# A nanobody interface with a DUF2528 family protein

The target is a DUF2528 family protein from Massilia, and the sequence used here may represent just one domain of it.

Target sequence: MKRYVLTYDFMGNEVVVDIDHCICTDALLHEINNFWSEADFRLSQADDNVLHAVLKMLCCRVLHSSVADWNAMHEFKVKGVEGWPLLDGSAGITLVSVDDWEFDEEEVSIKEQAA

The binder is a nanobody (VHH) of 126 residues, numbered sequentially along its chain instead of by an antibody scheme.

Starting binder sequence: QVQLVESGGGLVQAGGSLRLSCAASGRTISTYAMGWFRQAQGKEREFVATINWSGGSTYYTNSVKGRFTISRDDATNTVYLQMNSLKPEDTAIYYCAAPKPFSLRPVDDPDGYAYWGQGTQVTVSS

This is the structural model for those sequences.
């Protein structure tokens, strides 16, 4: 079991997962990566490391879910998300934590344009 | 290979209760999520409830929340569906299902399930 802390650098948001590499094999990681299009691009951006390709994609998908659904933990660990195994440890991947989103109204800019 | 056999169905009056059982054989279910689906005459099979491999998480379709309870007993390799406050709309054949290993589908998607029982009829009269 290894713990990975995934950080979306622009926002500083963290996602923490535990991986049991005895269960979460490279074969499973390739199935996850190949579920959606552009698998080869994701691999090349991760220097052909399929674990890193999957973890980078996971971080983005979990953070997106935490905005859209308010409870990414429930979505990924209980309901299941298309393209992902349940992240409850049964497939060797456990979603441990997801940082909350913070939106600051002071960071909003407004520009009017003619329609 | 997993064989699933449902039991406990029957005829019951509205407001009544039934407990369905799903006996699994061929493999232990202790490492799998398990689900219940149902199919009314002339309709597609629909999701009812799921329980994760450890029994710590359950999920229900909205129309049965608060009335149905899914549970598991790994020592007897059995999954249960306790159905309370039954309505005529609950009339259907109820199926127990087990997923593919490492399914990449949500738990309410029947395409993620590889093993199905023969079903047990539940009929709720008004």
């Amino acid at each position: 079991m290894k713990r990975y802390v995934l950080t979306y650098d622009f926002m500083g948001n963290e996602v923490v997962v535990d991986i049991d590499h005895c269960i979460c094999t490279d074969a499973l990681l390739h199935e996850i990566n190949n579920f959606w299009s552009e698998a080869d691009f994701r691999l090349s951006q991760a220097d052909d490391n399929v674990l890193h390709a999957v973890l980078k994609m996971l971080c983005c998908r979990v953070l997106h879910s935490s905005v859209a659904d308010w409870n990414a933990m429930h979505e990924f660990k209980v309901k299941g998300v298309e393209g992902w195994p349940l992240l409850d440890g049964s497939a060797g991947i456990t979603l441990v934590s997801v940082d909350d989103w913070e939106f600051d109204e002071e960071e909003v800019s407004i520009k009017e344009q003619a329609a | 290979q997993v064989q699933l056999v449902e039991s406990g169905g029957g005829l019951v009056q509205a407001g009544g209760s039934l407990r369905l059982s799903c006996a699994a054989s061929g493999r232990t279910i202790s490492t799998y999520a398990m689900g219940w689906f149902r199919q009314a005459q002339g309709k597609e099979r629909e999701f009812v409830a799921t329980i994760n491999w450890s029994g710590g998480s359950t999920y229900y379709t909205n129309s049965v929340k608060g009335r149905f309870t899914i549970s598991r007993d790994d020592a007897t390799n059995t999954v249960y569906l306790q159905m309370n406050s039954l309505k005529p709309e609950d009339t259907a054949i109820y199926y127990c299902a087990a997923p593919k290993p490492f399914s990449l589908r949500p738990v309410d998607d029947p395409d993620g399930y590889a093993y199905w029982g023969q079903g047990t009829q539940v009929t709720v009269s008004s």

The site combines helix and loop. It takes in target residues Ile23 to Phe35 on one side, and a stretch from His74 to Ala91 on the other. All structures and outcomes described here come from a structural model and remain unverified predictions.

Every change is made in the binder. Each mutant is built on the best design so far, called the template, and compared with it.

## CDR3 and CDR2 across the site

The first mutant carries p.Leu104Asp and p.Val107Thr, both in CDR3. The starting design has no reliable placement on the target, so neither original residue has known partners. Predicted binding deteriorates after these changes, and the template stays. The mutant also lacks a reliable placement, leaving no contacts to explain the result.

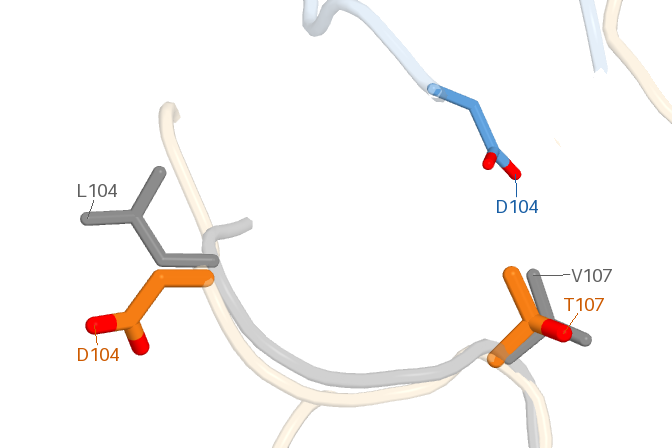
The p.Leu104Asp and p.Val107Thr changes near the target's own Asp104, with the old binder laid onto the new pose, old side chains gray, new ones orange and target residues blue. Throughout, dashed lines are the polar contacts of just the one model drawn; the text counts only contacts that most of the models share.

The next mutant combines p.Ser57Phe in CDR2 with p.Phe102Tyr in CDR3, again replacing residues with no assignable contacts. Were the binder to take on both, the predicted result would be an improvement in binding, so this mutant becomes the template. It adopts a defined pose, with Phe57 against target Val78 and Tyr102 against target Leu28 and Glu31, hydrogen bonding to the latter. Added nonpolar surface and a new hydroxyl are both plausible contributors, but their effects cannot be separated.

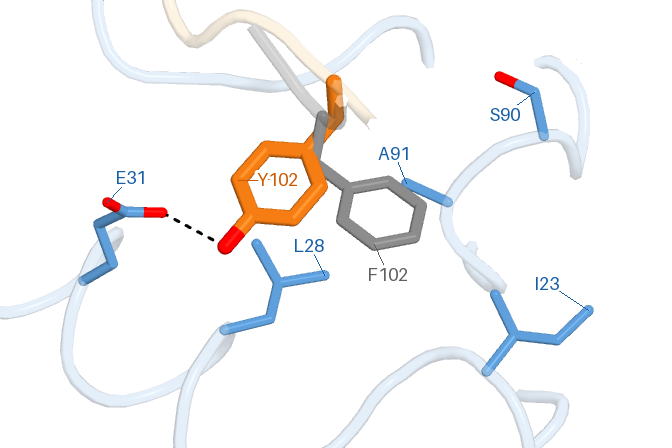
The p.Phe102Tyr change with target Ile23, Leu28, Glu31, Ser90 and Ala91.

Two CDR3 changes follow, p.Tyr102Leu and p.Pro106Glu. Tyr102 has the contacts just described, while Pro106 lies against target Gly80, Val81 and Glu82. Should these changes be adopted, the target is expected to be held far more weakly. The model no longer settles on a pose. Leucine lacks the ring and hydroxyl of tyrosine, while glutamate frees a constrained backbone and brings negative charge near target Glu82. Either could be responsible.

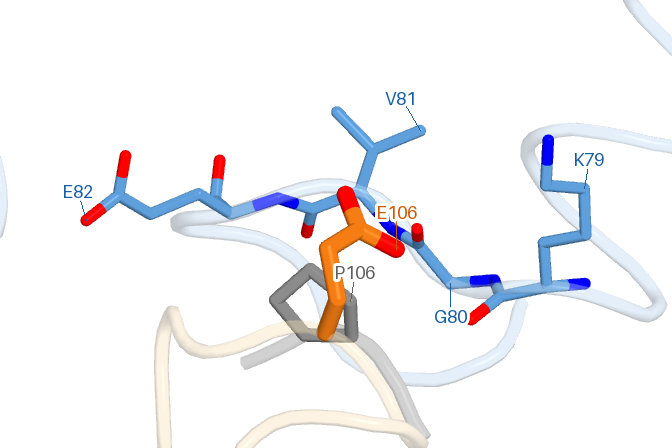
The p.Pro106Glu change, laid onto the template's pose, with target Lys79, Gly80, Val81 and Glu82.

Another mutant pairs p.Tyr59Trp with p.Pro106Asp. Tyr59, in CDR2, rests on target Val78 and Lys79, next to the loop that Pro106 touches. Judged by the model, the pair is a large loss for binding, and no dependable pose remains. Tryptophan may be too bulky here. Both acidic replacements of Pro106 have now fared badly, which fits repulsion from target Glu82, although neither is tested alone.

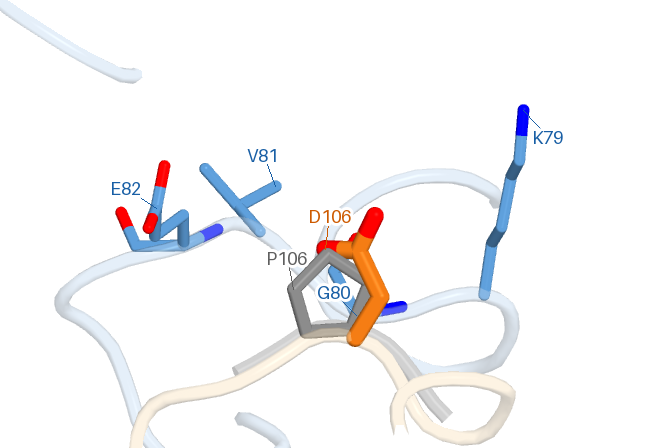
The p.Pro106Asp change with target Lys79, Gly80, Val81 and Glu82.

## Position 104 and the CDR2 face

The single change p.Leu104Ile alters a residue that nestles among target Glu31, Ile32, Phe35, Gly83, Trp84 and Pro85, with a backbone hydrogen bond to Gly83. Against the target, the isoleucine form is predicted to perform far worse than the template. It cannot be placed with confidence. Leucine and isoleucine are equal in size and similarly hydrophobic, so shape is the likely cause: isoleucine branches next to the backbone, where it may spoil both the fit and the hydrogen bond.

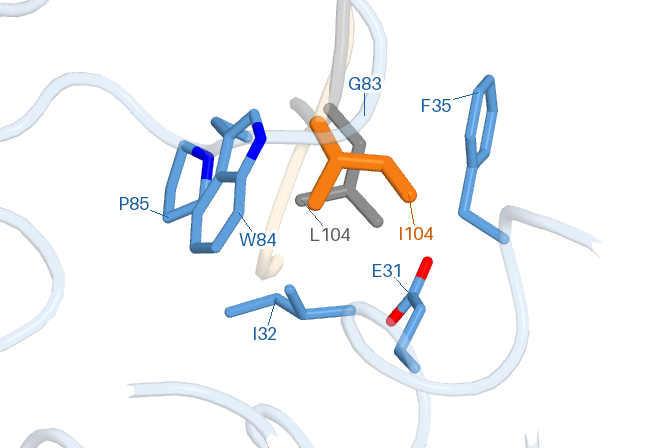
The p.Leu104Ile change with target Glu31, Ile32, Phe35, Gly83, Trp84 and Pro85.

Next, p.Trp53Asn accompanies p.Leu104His. Trp53, in CDR2, leans on target Ser90, and Leu104 occupies the pocket between helix and loop. Modelled binding deteriorates sharply, and the pose becomes uncertain. A flat, polar histidine probably suits this largely nonpolar pocket poorly, but the loss of the tryptophan ring may also count.

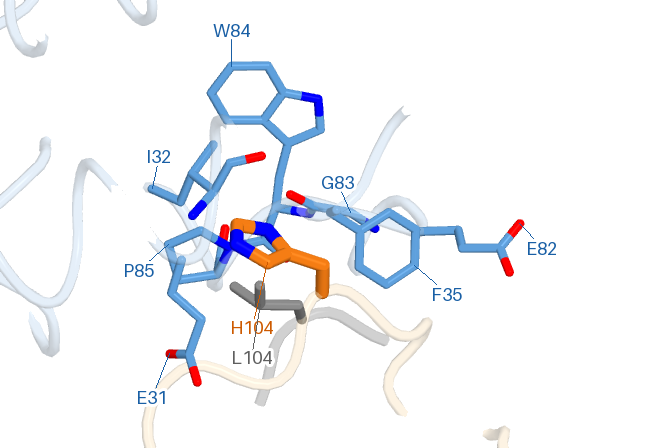
The p.Leu104His change, laid onto the template's pose, with target Glu31, Ile32, Phe35, Gly83, Trp84 and Pro85.

The changes p.Phe57Ser and p.Tyr102Leu replace the ring on target Val78 and the ring beside target Leu28 and Glu31. Were the binder to accept both, the computed result would be a severe loss of binding. No stable placement emerges. Both mutants containing Leu102 have lost their pose, which suggests that this position prefers an aromatic residue, though each carries a second change.

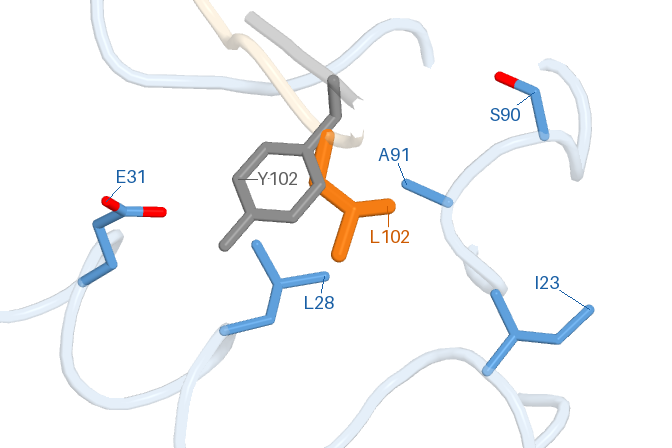
The p.Tyr102Leu change, laid onto the template's pose, with target Ile23, Leu28, Glu31, Ser90 and Ala91.

Within CDR2, p.Phe57Val and p.Thr58Asn alter adjacent residues. Phe57 contacts target Val78, which Thr58 only grazes. With these changes, the target is predicted to be held much more weakly, and the pose is again unresolved. The pair may disturb the local backbone or reduce coverage of target Val78, but the responsible change cannot be identified.

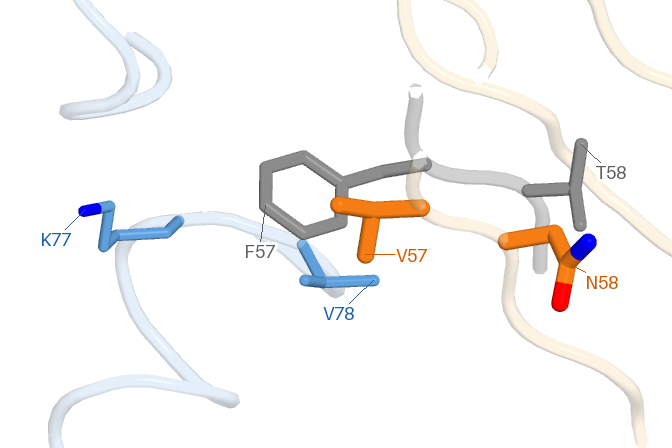
The p.Phe57Val and p.Thr58Asn changes with target Lys77 and Val78.

The change p.Tyr59Met, made alone, replaces the ring lying on target Val78 and Lys79. By prediction, it is a major loss for binding. The model finds no convincing arrangement for the complex. Flexible methionine presumably cannot reproduce the flat surface of tyrosine. Since the tryptophan mutant also fares badly, the position may need a ring of about tyrosine's size.

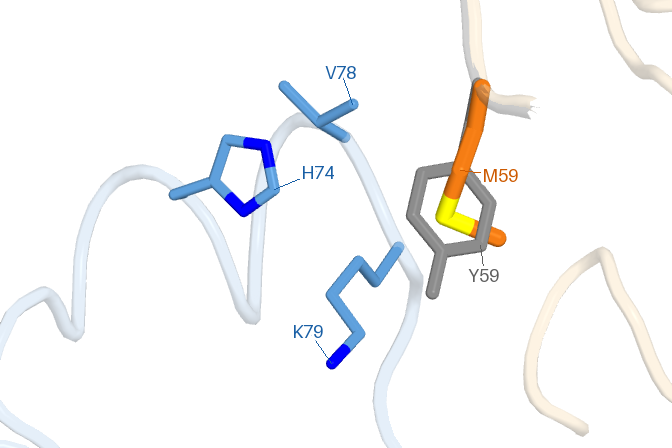
The p.Tyr59Met change, laid onto the template's pose, with target His74, Val78 and Lys79.

## The flanks and middle of CDR3

The changes p.Pro99Lys and p.Ala114Asp lie at opposite ends of CDR3, where neither original residue makes lasting contact with the target. The double mutant is predicted to perform far better than the template and takes its place. Lys99 now reaches target Leu86, while Asp114 stays out of contact. Elsewhere, Pro101 gains contact with target Ser90, and Tyr102 hydrogen bonds to the backbone of target Ile23.

The hydrocarbon portion of lysine suits a leucine neighbor. The more distant gains suggest that CDR3 also settles differently, perhaps through removal of the proline or attraction between the two new charges. Neither change can be credited alone.

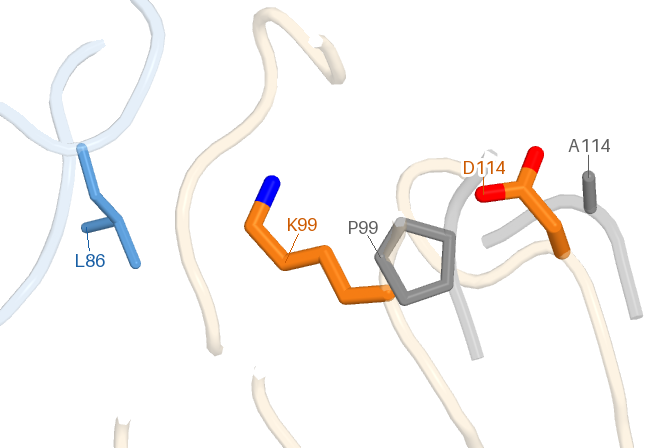
The p.Pro99Lys and p.Ala114Asp changes with target Leu86.

Also in CDR3, p.Pro110Glu replaces a residue with no persistent target partner. Predicted binding remains comparable, and the template is kept. Glu110 likewise stays clear of the target, which probably explains why a new charge is tolerated here.

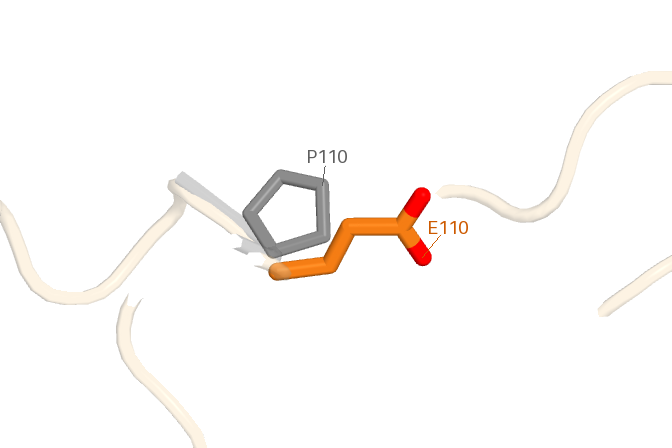
The p.Pro110Glu change, with no target residue close enough to be drawn.

With p.Leu104Tyr, the altered residue is again the leucine among target Glu31, Ile32, Phe35 and Gly83 to Pro85. Were the binder to take on this change, the expected result would be a large loss of binding. Tyr104 keeps the backbone bond to target Gly83, reaches Leu28 and adds a hydrogen bond to Glu31, but loses Ile32. The longer, rigid side chain probably sits differently in the pocket, and an extra hydrogen bond does not appear to compensate for the poorer fit.

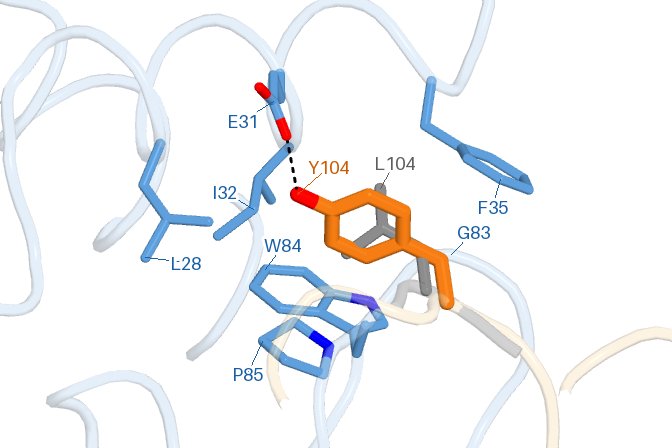
The p.Leu104Tyr change with target Leu28, Glu31, Ile32, Phe35, Gly83, Trp84 and Pro85.

## Around the target's Asp88 to Ala91 loop

One mutant introduces two leucines, p.Phe57Leu and p.Pro101Leu. In the current template, Phe57 touches target Lys77, Val78 and Asp88, and Pro101 sits against target Ser90 and Ala91. Should both be adopted, the model has the target held far more weakly. Leu57 retains target Lys77 and Val78 but loses Asp88, and Leu101 only brushes the partners of the proline. A larger side chain thus makes less contact at 101, perhaps because proline sets the local bend, although the share due to each change is unknown.

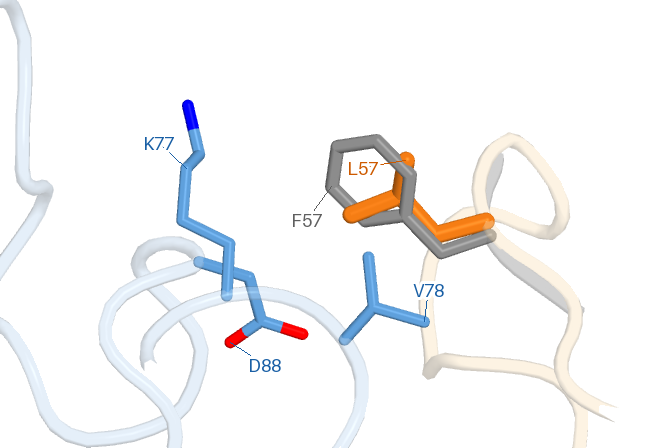
The p.Phe57Leu change with target Lys77, Val78 and Asp88.

The next pair is p.Trp53Phe and p.Val107Glu. Trp53 hydrogen bonds to the backbone of target Asp88 and rests on Ser90. Val107 contacts target Lys79 and Leu86, with a backbone hydrogen bond to Lys79. On the model's evidence, this pair is a loss for binding. Glu107 preserves the contacts of valine, and Phe53 lies against target Asp88 and Ser90 without a hydrogen bond. Tyr102 also loses its bond to target Ile23. The missing ring NH at 53 is a plausible cause, as is placing a charge beside target Leu86.

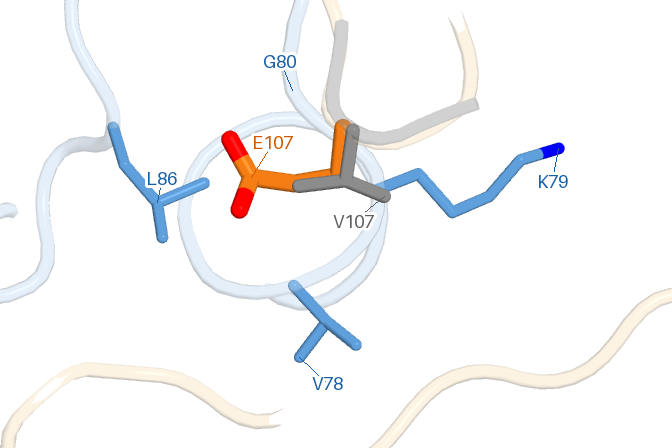
The p.Val107Glu change with target Val78, Lys79, Gly80 and Leu86.

The change p.Lys100Gly removes a CDR3 side chain that has no regular contact with the target. The glycine form is predicted to perform better than the template and is carried forward. Gly100 makes no lasting contact either, so contacts do not explain the gain. Glycine permits backbone angles that other residues disfavor, and it may ease strain between Lys99 and Pro101.

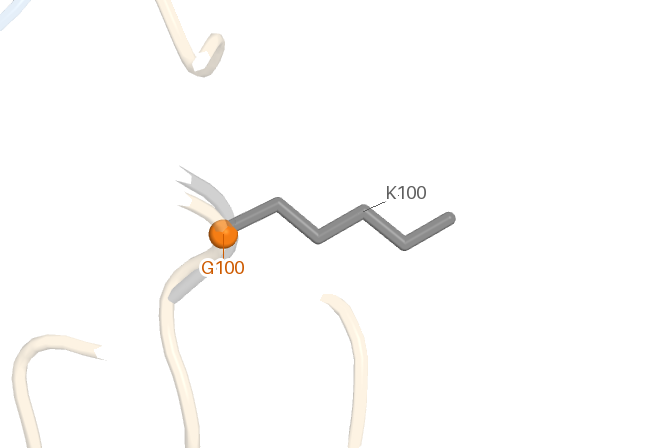
The p.Lys100Gly change, with no target residue close enough to be drawn.

The changes p.Trp53Ile and p.Pro101Thr affect two residues that touch target Ser90, with Trp53 also bonding to the backbone of target Asp88. Computed binding deteriorates. Ile53 keeps the Ser90 contact but cannot form the hydrogen bond, and Thr101 merely skims target Pro85, Ser90 and Ala91. The binder's Asn52 and Phe57 both lose target Asp88, although Tyr102 gains packing against target Ile23. The likely explanation is a general loosening around Asp88, to which either change could contribute.

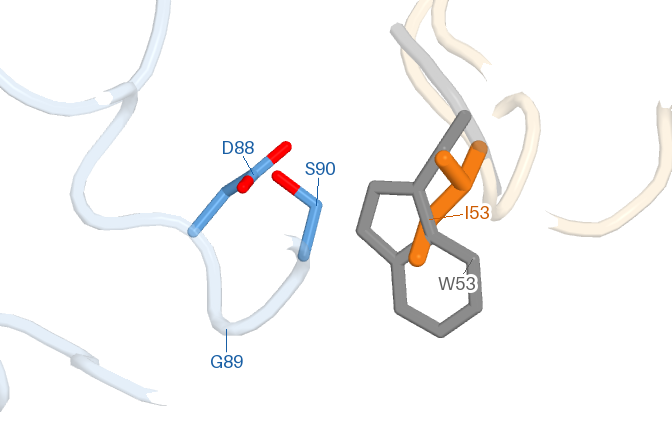
The p.Trp53Ile change with target Asp88, Gly89 and Ser90.

The changes p.Tyr102Phe and p.Asp114Ala restore two starting residues. Tyr102 bonds to the backbone of target Ile23 and lies against Leu28 and Ala91, while Asp114 has no steady partner on the target. Were the binder to revert at both positions, the predicted result would be a loss of binding. Phe102 touches all three target residues but lacks the hydrogen bond. Ala114 makes no contact, yet Lys99 loses target Leu86, suggesting that Asp114 helps position the lysine.

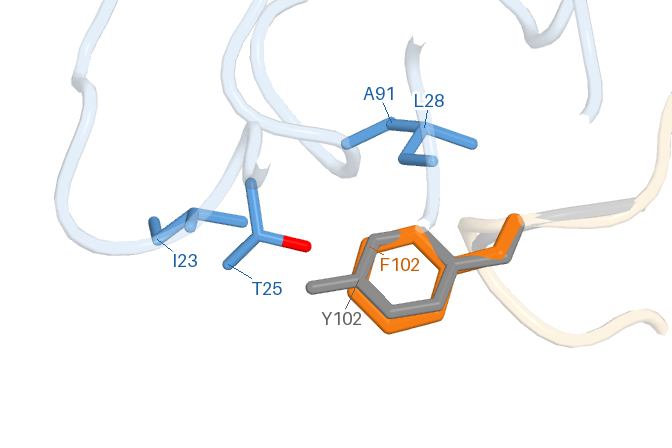
The p.Tyr102Phe change, made alongside p.Asp114Ala, with target Ile23, Thr25, Leu28 and Ala91.

Another mutant combines p.Phe57Ser with p.Tyr102Phe. Phe57 covers target Lys77, Val78 and Asp88, and Tyr102 contacts target Ile23, Leu28 and Ala91. Should these changes be adopted, the target is expected to be held about equally tightly, so the template stays. Ser57 retains only a glancing contact with target Val78, and Phe102 again packs without the hydrogen bond.

These are the two residues whose replacement first gave a defined pose, so their importance appears to depend on the rest of the binder. The result also points to p.Asp114Ala as the likelier cause of the preceding loss, and to p.Pro101Leu in the double leucine mutant, though neither is isolated.

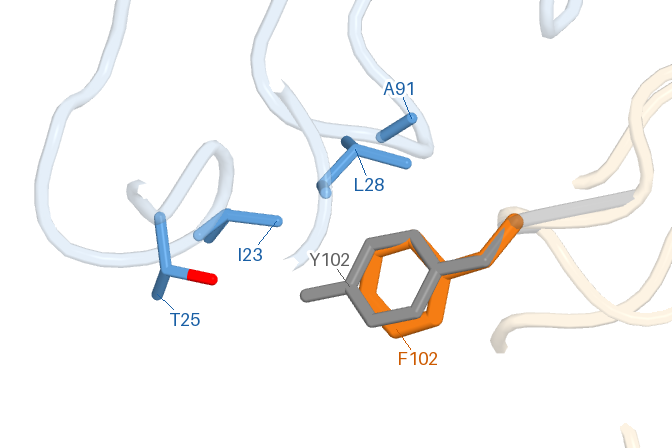
The p.Tyr102Phe change, made alongside p.Phe57Ser, with target Ile23, Thr25, Leu28 and Ala91.

## The complete interface

The best design carries p.Ser57Phe, p.Pro99Lys, p.Lys100Gly, p.Phe102Tyr and p.Ala114Asp. It is predicted to bind far better than the starting nanobody, and its interface is modelled with confidence.

Final binder sequence: QVQLVESGGGLVQAGGSLRLSCAASGRTISTYAMGWFRQAQGKEREFVATINWSGGFTYYTNSVKGRFTISRDDATNTVYLQMNSLKPEDTAIYYCAAKGPYSLRPVDDPDGYDYWGQGTQVTVSS

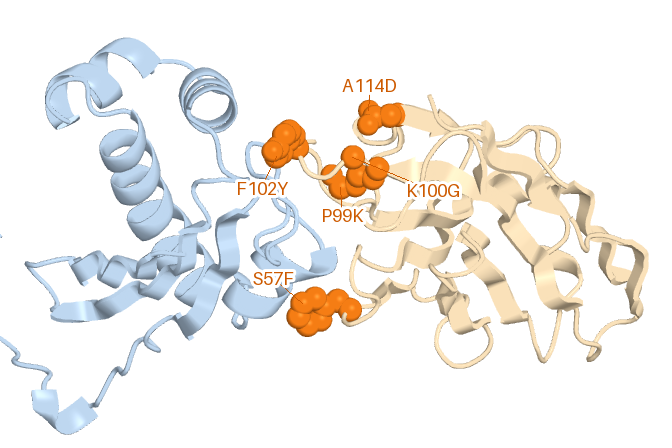
The whole final complex, with the target pale blue, the binder pale orange and side chains that differ from the start shown as orange spheres.

The predictions favor a binder anchored by leucine at 104, which fills the pocket around target Ile32, Phe35, Trp84 and Pro85 and bonds through its backbone to Gly83. Beside it, Arg105 forms a salt bridge with target Glu82, Pro106 rests on the same loop, and Val107 bonds to the backbone of target Lys79. In CDR2, the model prefers tyrosine at 59 against target Val78 and Lys79, with Asn52 and Trp53 supplying hydrogen bonds to target Asp88.

Near the start of CDR3, the favored residues are lysine at 99 against target Leu86, supported perhaps by Asp114, then glycine at 100, proline at 101 and an aromatic ring at 102. The hydroxyl at 102 and the ring at 57 appear dispensable once the rest is in place, and position 110 tolerates glutamate.

The clearest things to avoid, according to the predictions, are isoleucine or tyrosine at 104 and methionine at 59. Evidence from paired changes also argues against polar residues at 104, acidic residues at 106, leucine at 102, and replacement of Trp53 or Pro101.